# Tuning a minibinder against a Spirochaetia ATPase subunit E

A phenylalanine on a strand, surrounded by largely nonpolar side chains from nearby helices, marks this site on subunit E of the archaeal/vacuolar-type H+-ATPase from Spirochaetia.

Target sequence: MAQQIQDLVASIRKDGIEAAQKDAANIIADAKAQADDIIAQARKDAKILVEEAQKEMDVRDQSARASLQQASRDVQLSLKKAILAQLDHLLVGKTEKAFTGKDLVSLIAQVVSATGVENAKSIVQVSEKEFKALAASLQSELSDRIKEGLEIKPVANVQYGFRIADKDGSGFYDFSAEETALLMAPFLSPAISEIVFAQAK

Starting binder: MKSRFERMRELMPELVELAKERGIEPDEFIKMLVVQYAKGVMGYPGLSPEEKMEKVLEEFEKLIERLR

Predicted complex (target, then binder):
Amino acid sequence: MAQQIQDLVASIRKDGIEAAQKDAANIIADAKAQADDIIAQARKDAKILVEEAQKEMDVRDQSARASLQQASRDVQLSLKKAILAQLDHLLVGKTEKAFTGKDLVSLIAQVVSATGVENAKSIVQVSEKEFKALAASLQSELSDRIKEGLEIKPVANVQYGFRIADKDGSGFYDFSAEETALLMAPFLSPAISEIVFAQAK
Amino acid sequence: MKSRFERMRELMPELVELAKERGIEPDEFIKMLVVQYAKGVMGYPGLSPEEKMEKVLEEFEKLIERLR
């Protein structure tokens, strides 16, 4: 009786220790498996982040190159506007005089002739004032080119000079008093000339 | 080597002096400059803005030779 009770108690204690040891081993194994999964997932996520960062860098590089080309054009336009805004200005006034009346008709004819513009794809844009005043002269001087498809239209956003636009709306060339004044800037102000020409260096 | 814009600054005084020597009226001179500019920017499609500016300088140099 006493020995059988001691043997049972020892068996129960051994079973409890073995169960606790098995539970501890399972807890450690589960923890290691979870740690391995966490590391594997982190490595996978890091690879995706690196790949996404590289793609973003390539897109940013392409965008930066396009932006630099556009910024070069925008800086040139912005400087042209700043020069004109600072010119309190005899030259702009003289340019405007050259861009009125028969002188404007002659200028348009000379530019269209010298540049070989495609008449069928082009629109000459002038102010409403000049169009009304010069319609007969424009049609007479440019009659052959109008027969070939050149259009002449009044527009609200030209004050002095003219534009040559594509009929499909893709763009235009500006031959306004503002553009001409920028071509003449070296004669007006050495300081303005330094600003404009320093940007090209 | 001179930049394109330094060349423009050097060309303009000579053009003005030549125009004065030939008795060219200011409004005719402005029209001549616009025509030469138009040749440079419109006459060479597909060039970059920098290449077009070089063509504009070449057209002004041609105008100088014509007036000399």

All structures here were modelled, and all binding outcomes were predicted from those models rather than measured. The binder had 68 residues, so any higher residue number belongs to the target. Each step started from the best design so far.

## Step 1: V35M and K39F

The V35M/K39F mutant was predicted to bind less avidly than the starting design. On binder helix 2, V35 had grazed target L107, Q110, V111 and A114, while K39 rested on A114. The variant could not be placed reliably, so crowding by the bulkier side chains was only a guess.

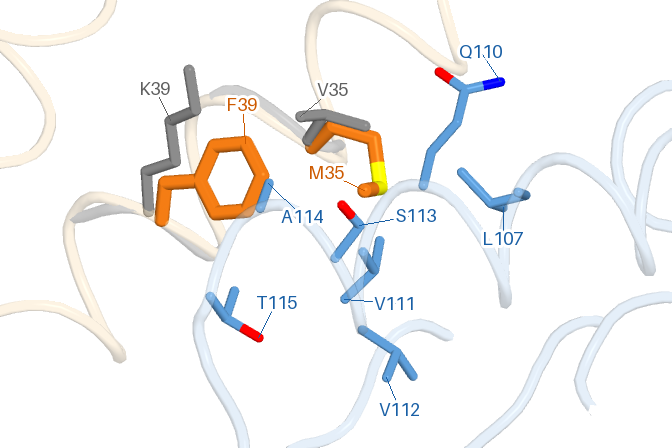
V35M and K39F overlaid on the earlier pose near L107, Q110, V111 and A114, with old side chains gray, new ones orange and target residues blue. Throughout, dashed lines are the polar contacts of just the one model drawn; the description keeps to bonds found in a majority of the models.

## Step 2: M12F and M42V

With M12F and M42V in place, predicted binding was about the same, and neither was kept. On helix 1, F12 retained target F187 and added I192. On helix 2, the shorter V42 held T115, Y173 and F175 but lost V117 and I164. The binder also shifted, parting its L33 from target M184. Gains and losses may have cancelled.

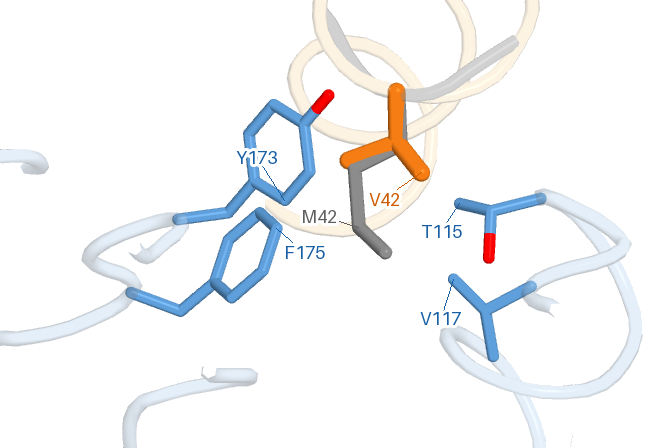
M42V near target T115, V117, Y173 and F175, with the old binder overlaid on the new pose.

## Step 3: F29N and A38I

Together, F29N and A38I hurt predicted binding. On helix 2, F29 had no consistent target partner, whereas A38 sat against target V111 and F175. No dependable pose emerged. Isoleucine may have been too large there, or asparagine may have disturbed the binder's own packing.

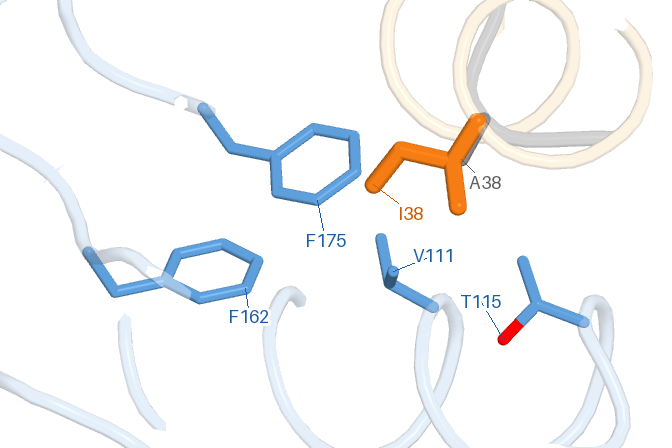
A38I overlaid on the earlier pose, beside target V111, T115, F162 and F175.

## Step 4: F29L and L33S

Next came F29L and L33S, and computed affinity was maintained. Position 29 stayed off the interface, and S33 lay against target M184 as leucine had. That helix 2 contact apparently tolerated a small polar residue, but the starting design remained the best so far.

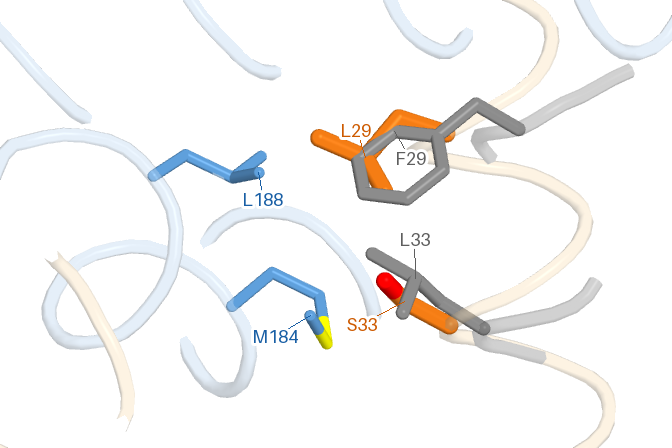
L33S and F29L with target M184 and L188.

## Step 5: R9Q and E25S

The R9Q/E25S variant was modelled as an equally effective binder and was not kept. On helix 1, R9 had leaned on target F197, while Q9 only brushed P190. Loop position 25 had no lasting contact either way. The pose shifted and brought binder F60 onto target M184, perhaps offsetting the loss.

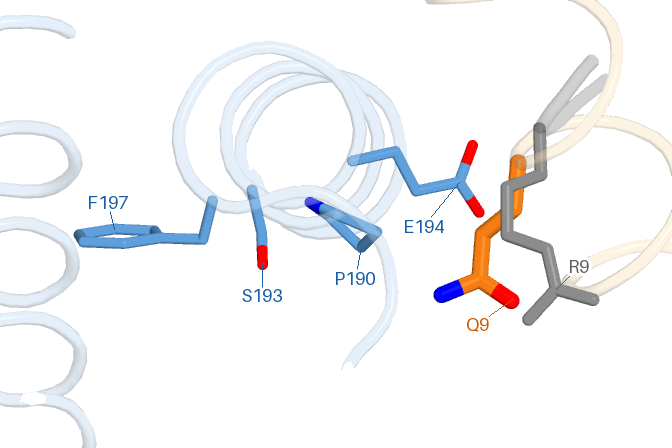
R9Q with target P190, S193, E194 and F197.

## Step 6: A38L and F60Y

The A38L/F60Y mutant was expected to bind less avidly. A38 had nestled against target V111 and F175, and F60 on helix 3 had skimmed L183. The new pose was uncertain. A second setback with a larger residue at 38 suggested limited room, though the tyrosine could also have contributed.

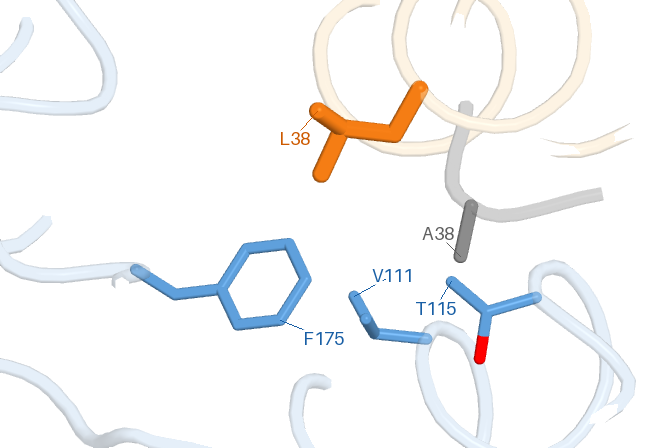
A38L with target V111, T115 and F175.

## Step 7: R9Q and D27E

With R9Q and D27E in place, predicted binding was stronger, making this the best design so far. On helix 2, D27 had touched target A98 while sitting near the like-charged D103. Longer by one methylene, E27 formed a salt bridge with K94 and lay against K97, A98 and D103. Binder I30 also gained contact with A98, and K31 packed against D103.

Q9 traded F197 for glancing contacts with P186, F187, S189 and P190. Since R9Q had brought no gain in step 5, glutamate's reach to an opposite charge seemed the likelier explanation. Both replacements were carried forward.

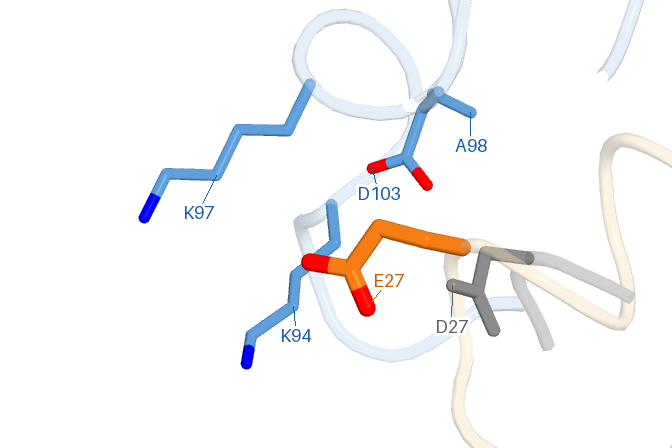
D27E with target K94, K97, A98 and D103.

## Step 8: K31N and V35H

K31N with V35H hurt predicted binding badly. K31 had made a salt bridge with target D103, hydrogen-bonded to S106 and rested on L107, while V35 now met Q110. The variant had no trustworthy pose. Short, neutral asparagine could not preserve the salt bridge, a plausible cost that could not be separated from the histidine's effect.

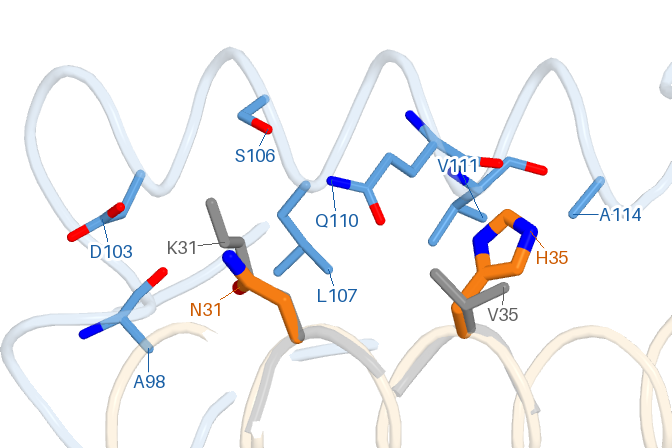
K31N and V35H overlaid on the earlier pose, near target D103, S106, L107 and Q110.

## Step 9: K31G and F60Y

After K31G and F60Y, computed affinity worsened. Glycine gave up lysine's bonds to target D103 and S106 and scarcely reached L107. On helix 3, Y60 lost the contact F60 had by then made with F187. Either loss could have mattered, and a shift that put binder V16 on target I195 apparently did not compensate.

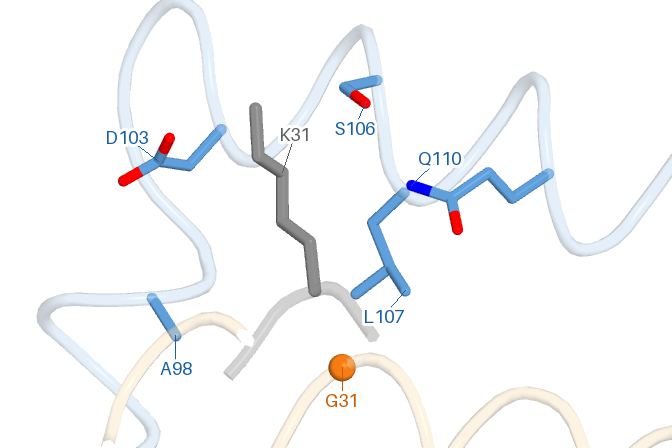
K31G with target D103, S106 and L107.

## Step 10: M12L and K31W

The M12L/K31W variant was modelled as a much weaker binder. M12 had lain across target F187 and L188, and K31 had paired with D103. The new contacts could not be established, but tryptophan's added bulk and missing charge seemed a poor match for that aspartate.

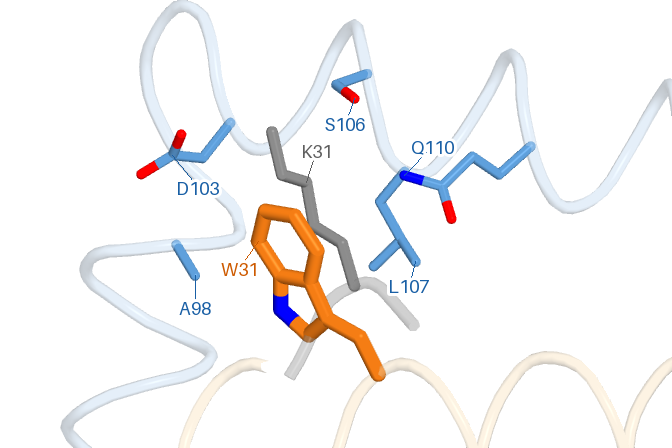
K31W with target A98, D103, S106 and L107.

## Step 11: K31R and Y37R

The K31R/Y37R mutant was predicted to bind more avidly and became the best design so far. R31 kept the salt bridge to target D103 and the contact with L107, exchanging the S106 hydrogen bond for one to the backbone of A98. R37, also on helix 2, covered F175 and L183 as tyrosine had and added a hydrogen bond to the backbone of D174.

Elsewhere, binder I30 reached M184 and K52 hydrogen-bonded to Y173. Arginine's nonpolar stem and hydrogen-donating tip plausibly suited both spots, but neither replacement was tested alone.

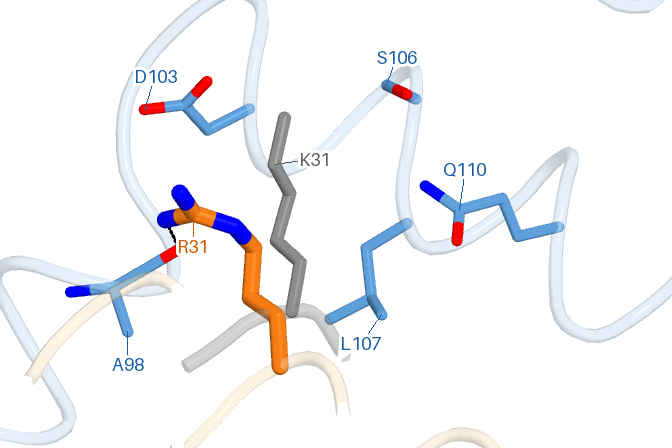
K31R with target A98, D103, S106 and L107.

## Step 12: P26A and V34A

With P26A and V34A in place, modelled binding was stronger, and both were kept. At the start of helix 2, A26 just reached target K94, where proline had no stable contact. A34 retained F99 but gave up valine's contacts with L107 and F175, while binder R31 gained F99. The smaller residue may have let the helix settle better, or removing proline may have adjusted its first turn.

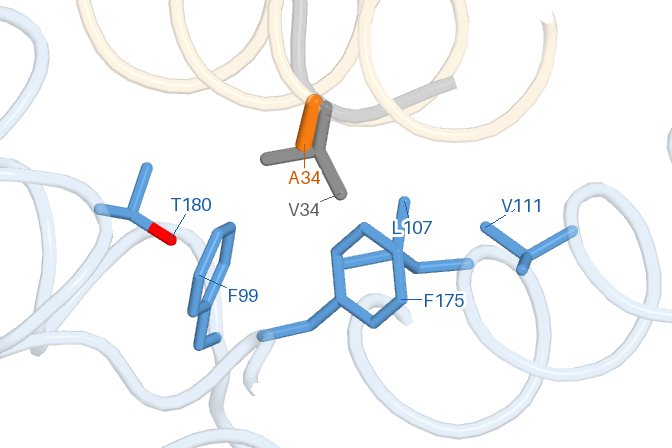
V34A with target F99, L107 and F175.

## Step 13: P13S and E17R

P13S with E17R neither helped nor hurt predicted binding, and the pair was dropped. Serine grazed target A191 just as proline had, and position 17 held no regular contact with either charge. Both helix 1 positions looked peripheral.

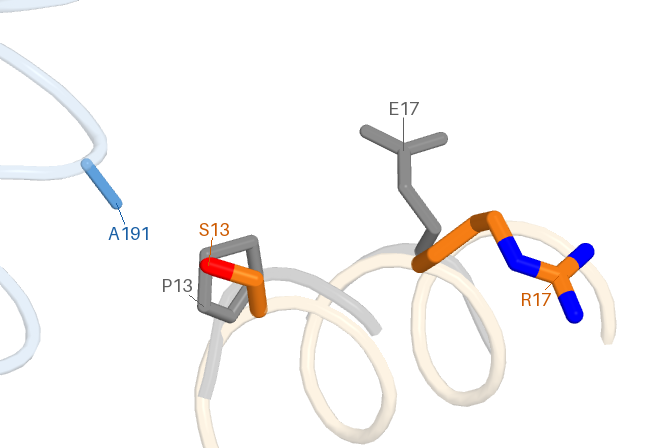
P13S and E17R with target A191.

## Step 14: P13S and G43L

With P13S and G43L, computed affinity held level, so neither was adopted. On helix 2, L43 turned a faint contact with target T115 into proper packing, while S13 left A191. Binder V16 met A191 and K20 formed a salt bridge with E194, but K52 lost its hydrogen bond to Y173. These changes may have balanced out.

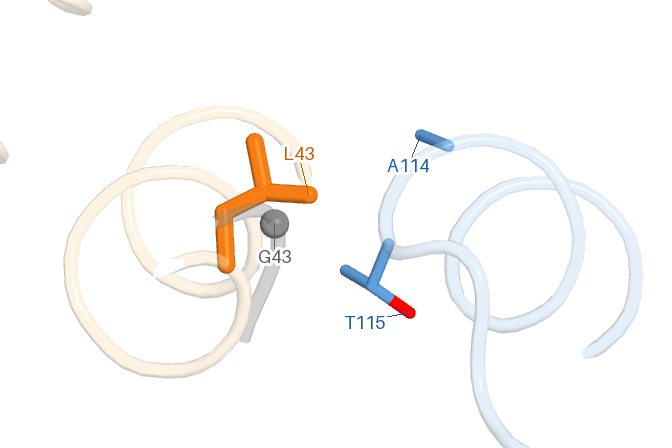
G43L with target A114 and T115.

## Step 15: F29L and I64V

The F29L/I64V variant was predicted to be a weaker binder. Neither position consistently touched the target before or after, so their contacts did not explain it. Binder K52 lost its bond to target Y173, but that had also happened in step 14. Because F29L was tolerated earlier, altered internal packing around helix 3 position 64 was one possibility.

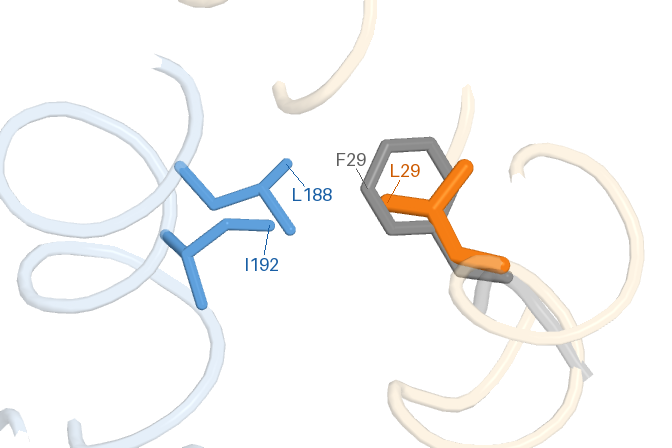
F29L with target L188 and I192.

## Step 16: A34V and M42Y

The A34V/M42Y mutant was expected to bind less avidly. V34 recovered target L107 and F175, and Y42 kept most of methionine's partners, swapping T115 for G116. However, binder R31 lost F99 and K39 lost A114. The larger side chains may have propped helix 2 away from the surface.

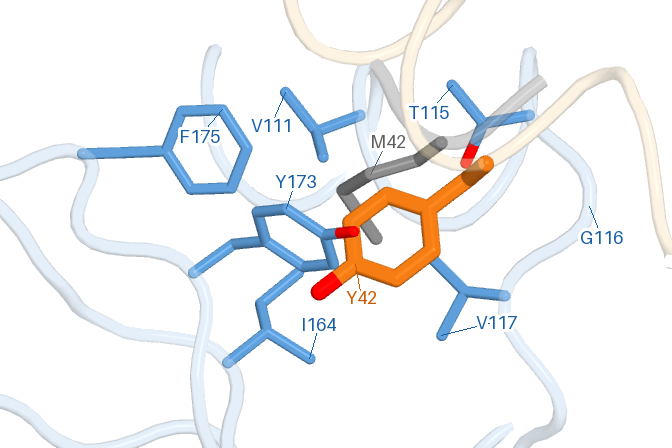
M42Y with target T115, G116, V117, I164, Y173 and F175.

## Step 17: I30V and M42V

With I30V and M42V in place, predicted binding was far weaker. On helix 2, V30 retained target T95 and F99 but lost K94, A98 and M184. V42 again fell short of V117 and I164. The neutral result in step 2 pointed toward position 30, although M12F might have masked a cost of M42V there.

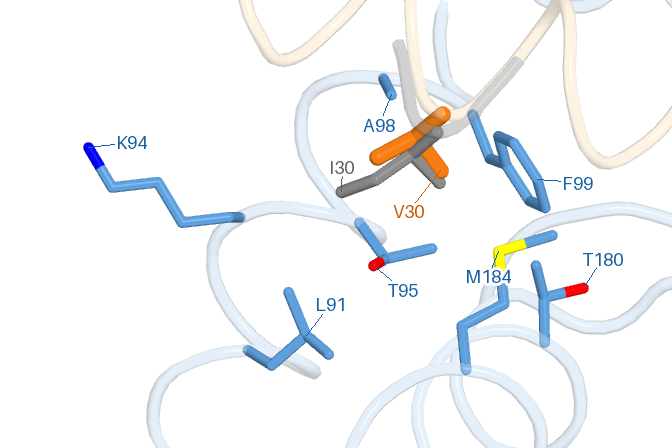
I30V with target K94, T95, A98, F99 and M184.

## Step 18: A38I and M42L

A38I with M42L hurt predicted binding severely. I38 still met target V111 and F175, but branched L42 lacked methionine's reach to V117 and I164. Along helix 2, R31 lost L107, V35 lost Q110 and K39 lost A114, consistent with extra bulk at 38 wedging the helix outward.

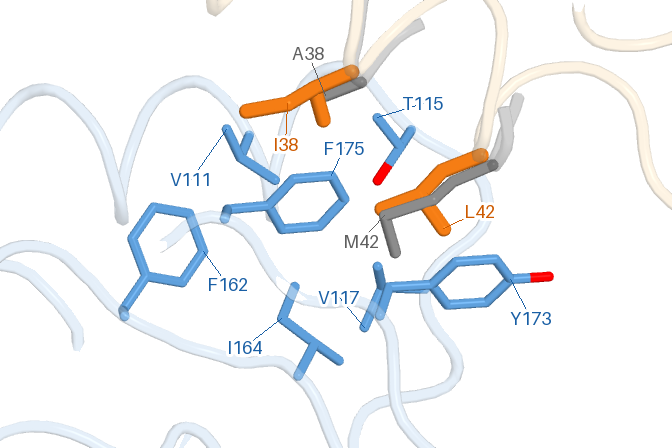
M42L and A38I with target V111, V117, I164, Y173 and F175.

## The resulting design

The best design came from step 12 and carried R9Q, P26A, D27E, K31R, V34A and Y37R. It was predicted to bind far better than the start, with a confidently modelled interface.

Final sequence: MKSRFERMQELMPELVELAKERGIEAEEFIRMLAVQRAKGVMGYPGLSPEEKMEKVLEEFEKLIERLR

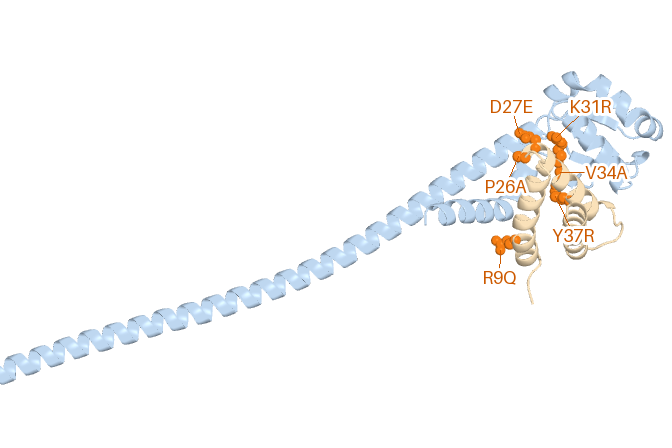
The final complex, with the target pale blue, the binder pale orange and side chains that differ from the start as orange spheres.

## What this target wants from a binder

The predictions favored an interface carried by binder helix 2. Its polar anchors were glutamate at 27 for target K94, a positive residue at 31 for D103, and arginine at 37, lying over F175 and bonding to the D174 backbone. Nonpolar packing came from isoleucine at 30, alanines at 34 and 38, and a flexible methionine at 42 reaching V117 and I164. On helix 1, F5, M8, Q9 and M12 gathered around target F187.

The models disfavored variants that removed the charge at 31, enlarged 34, 35 or 38, or shortened 30. Because replacements came in pairs, each preference remained an inference, with the most consistent support for a positive side chain at 31 and a small one at 38.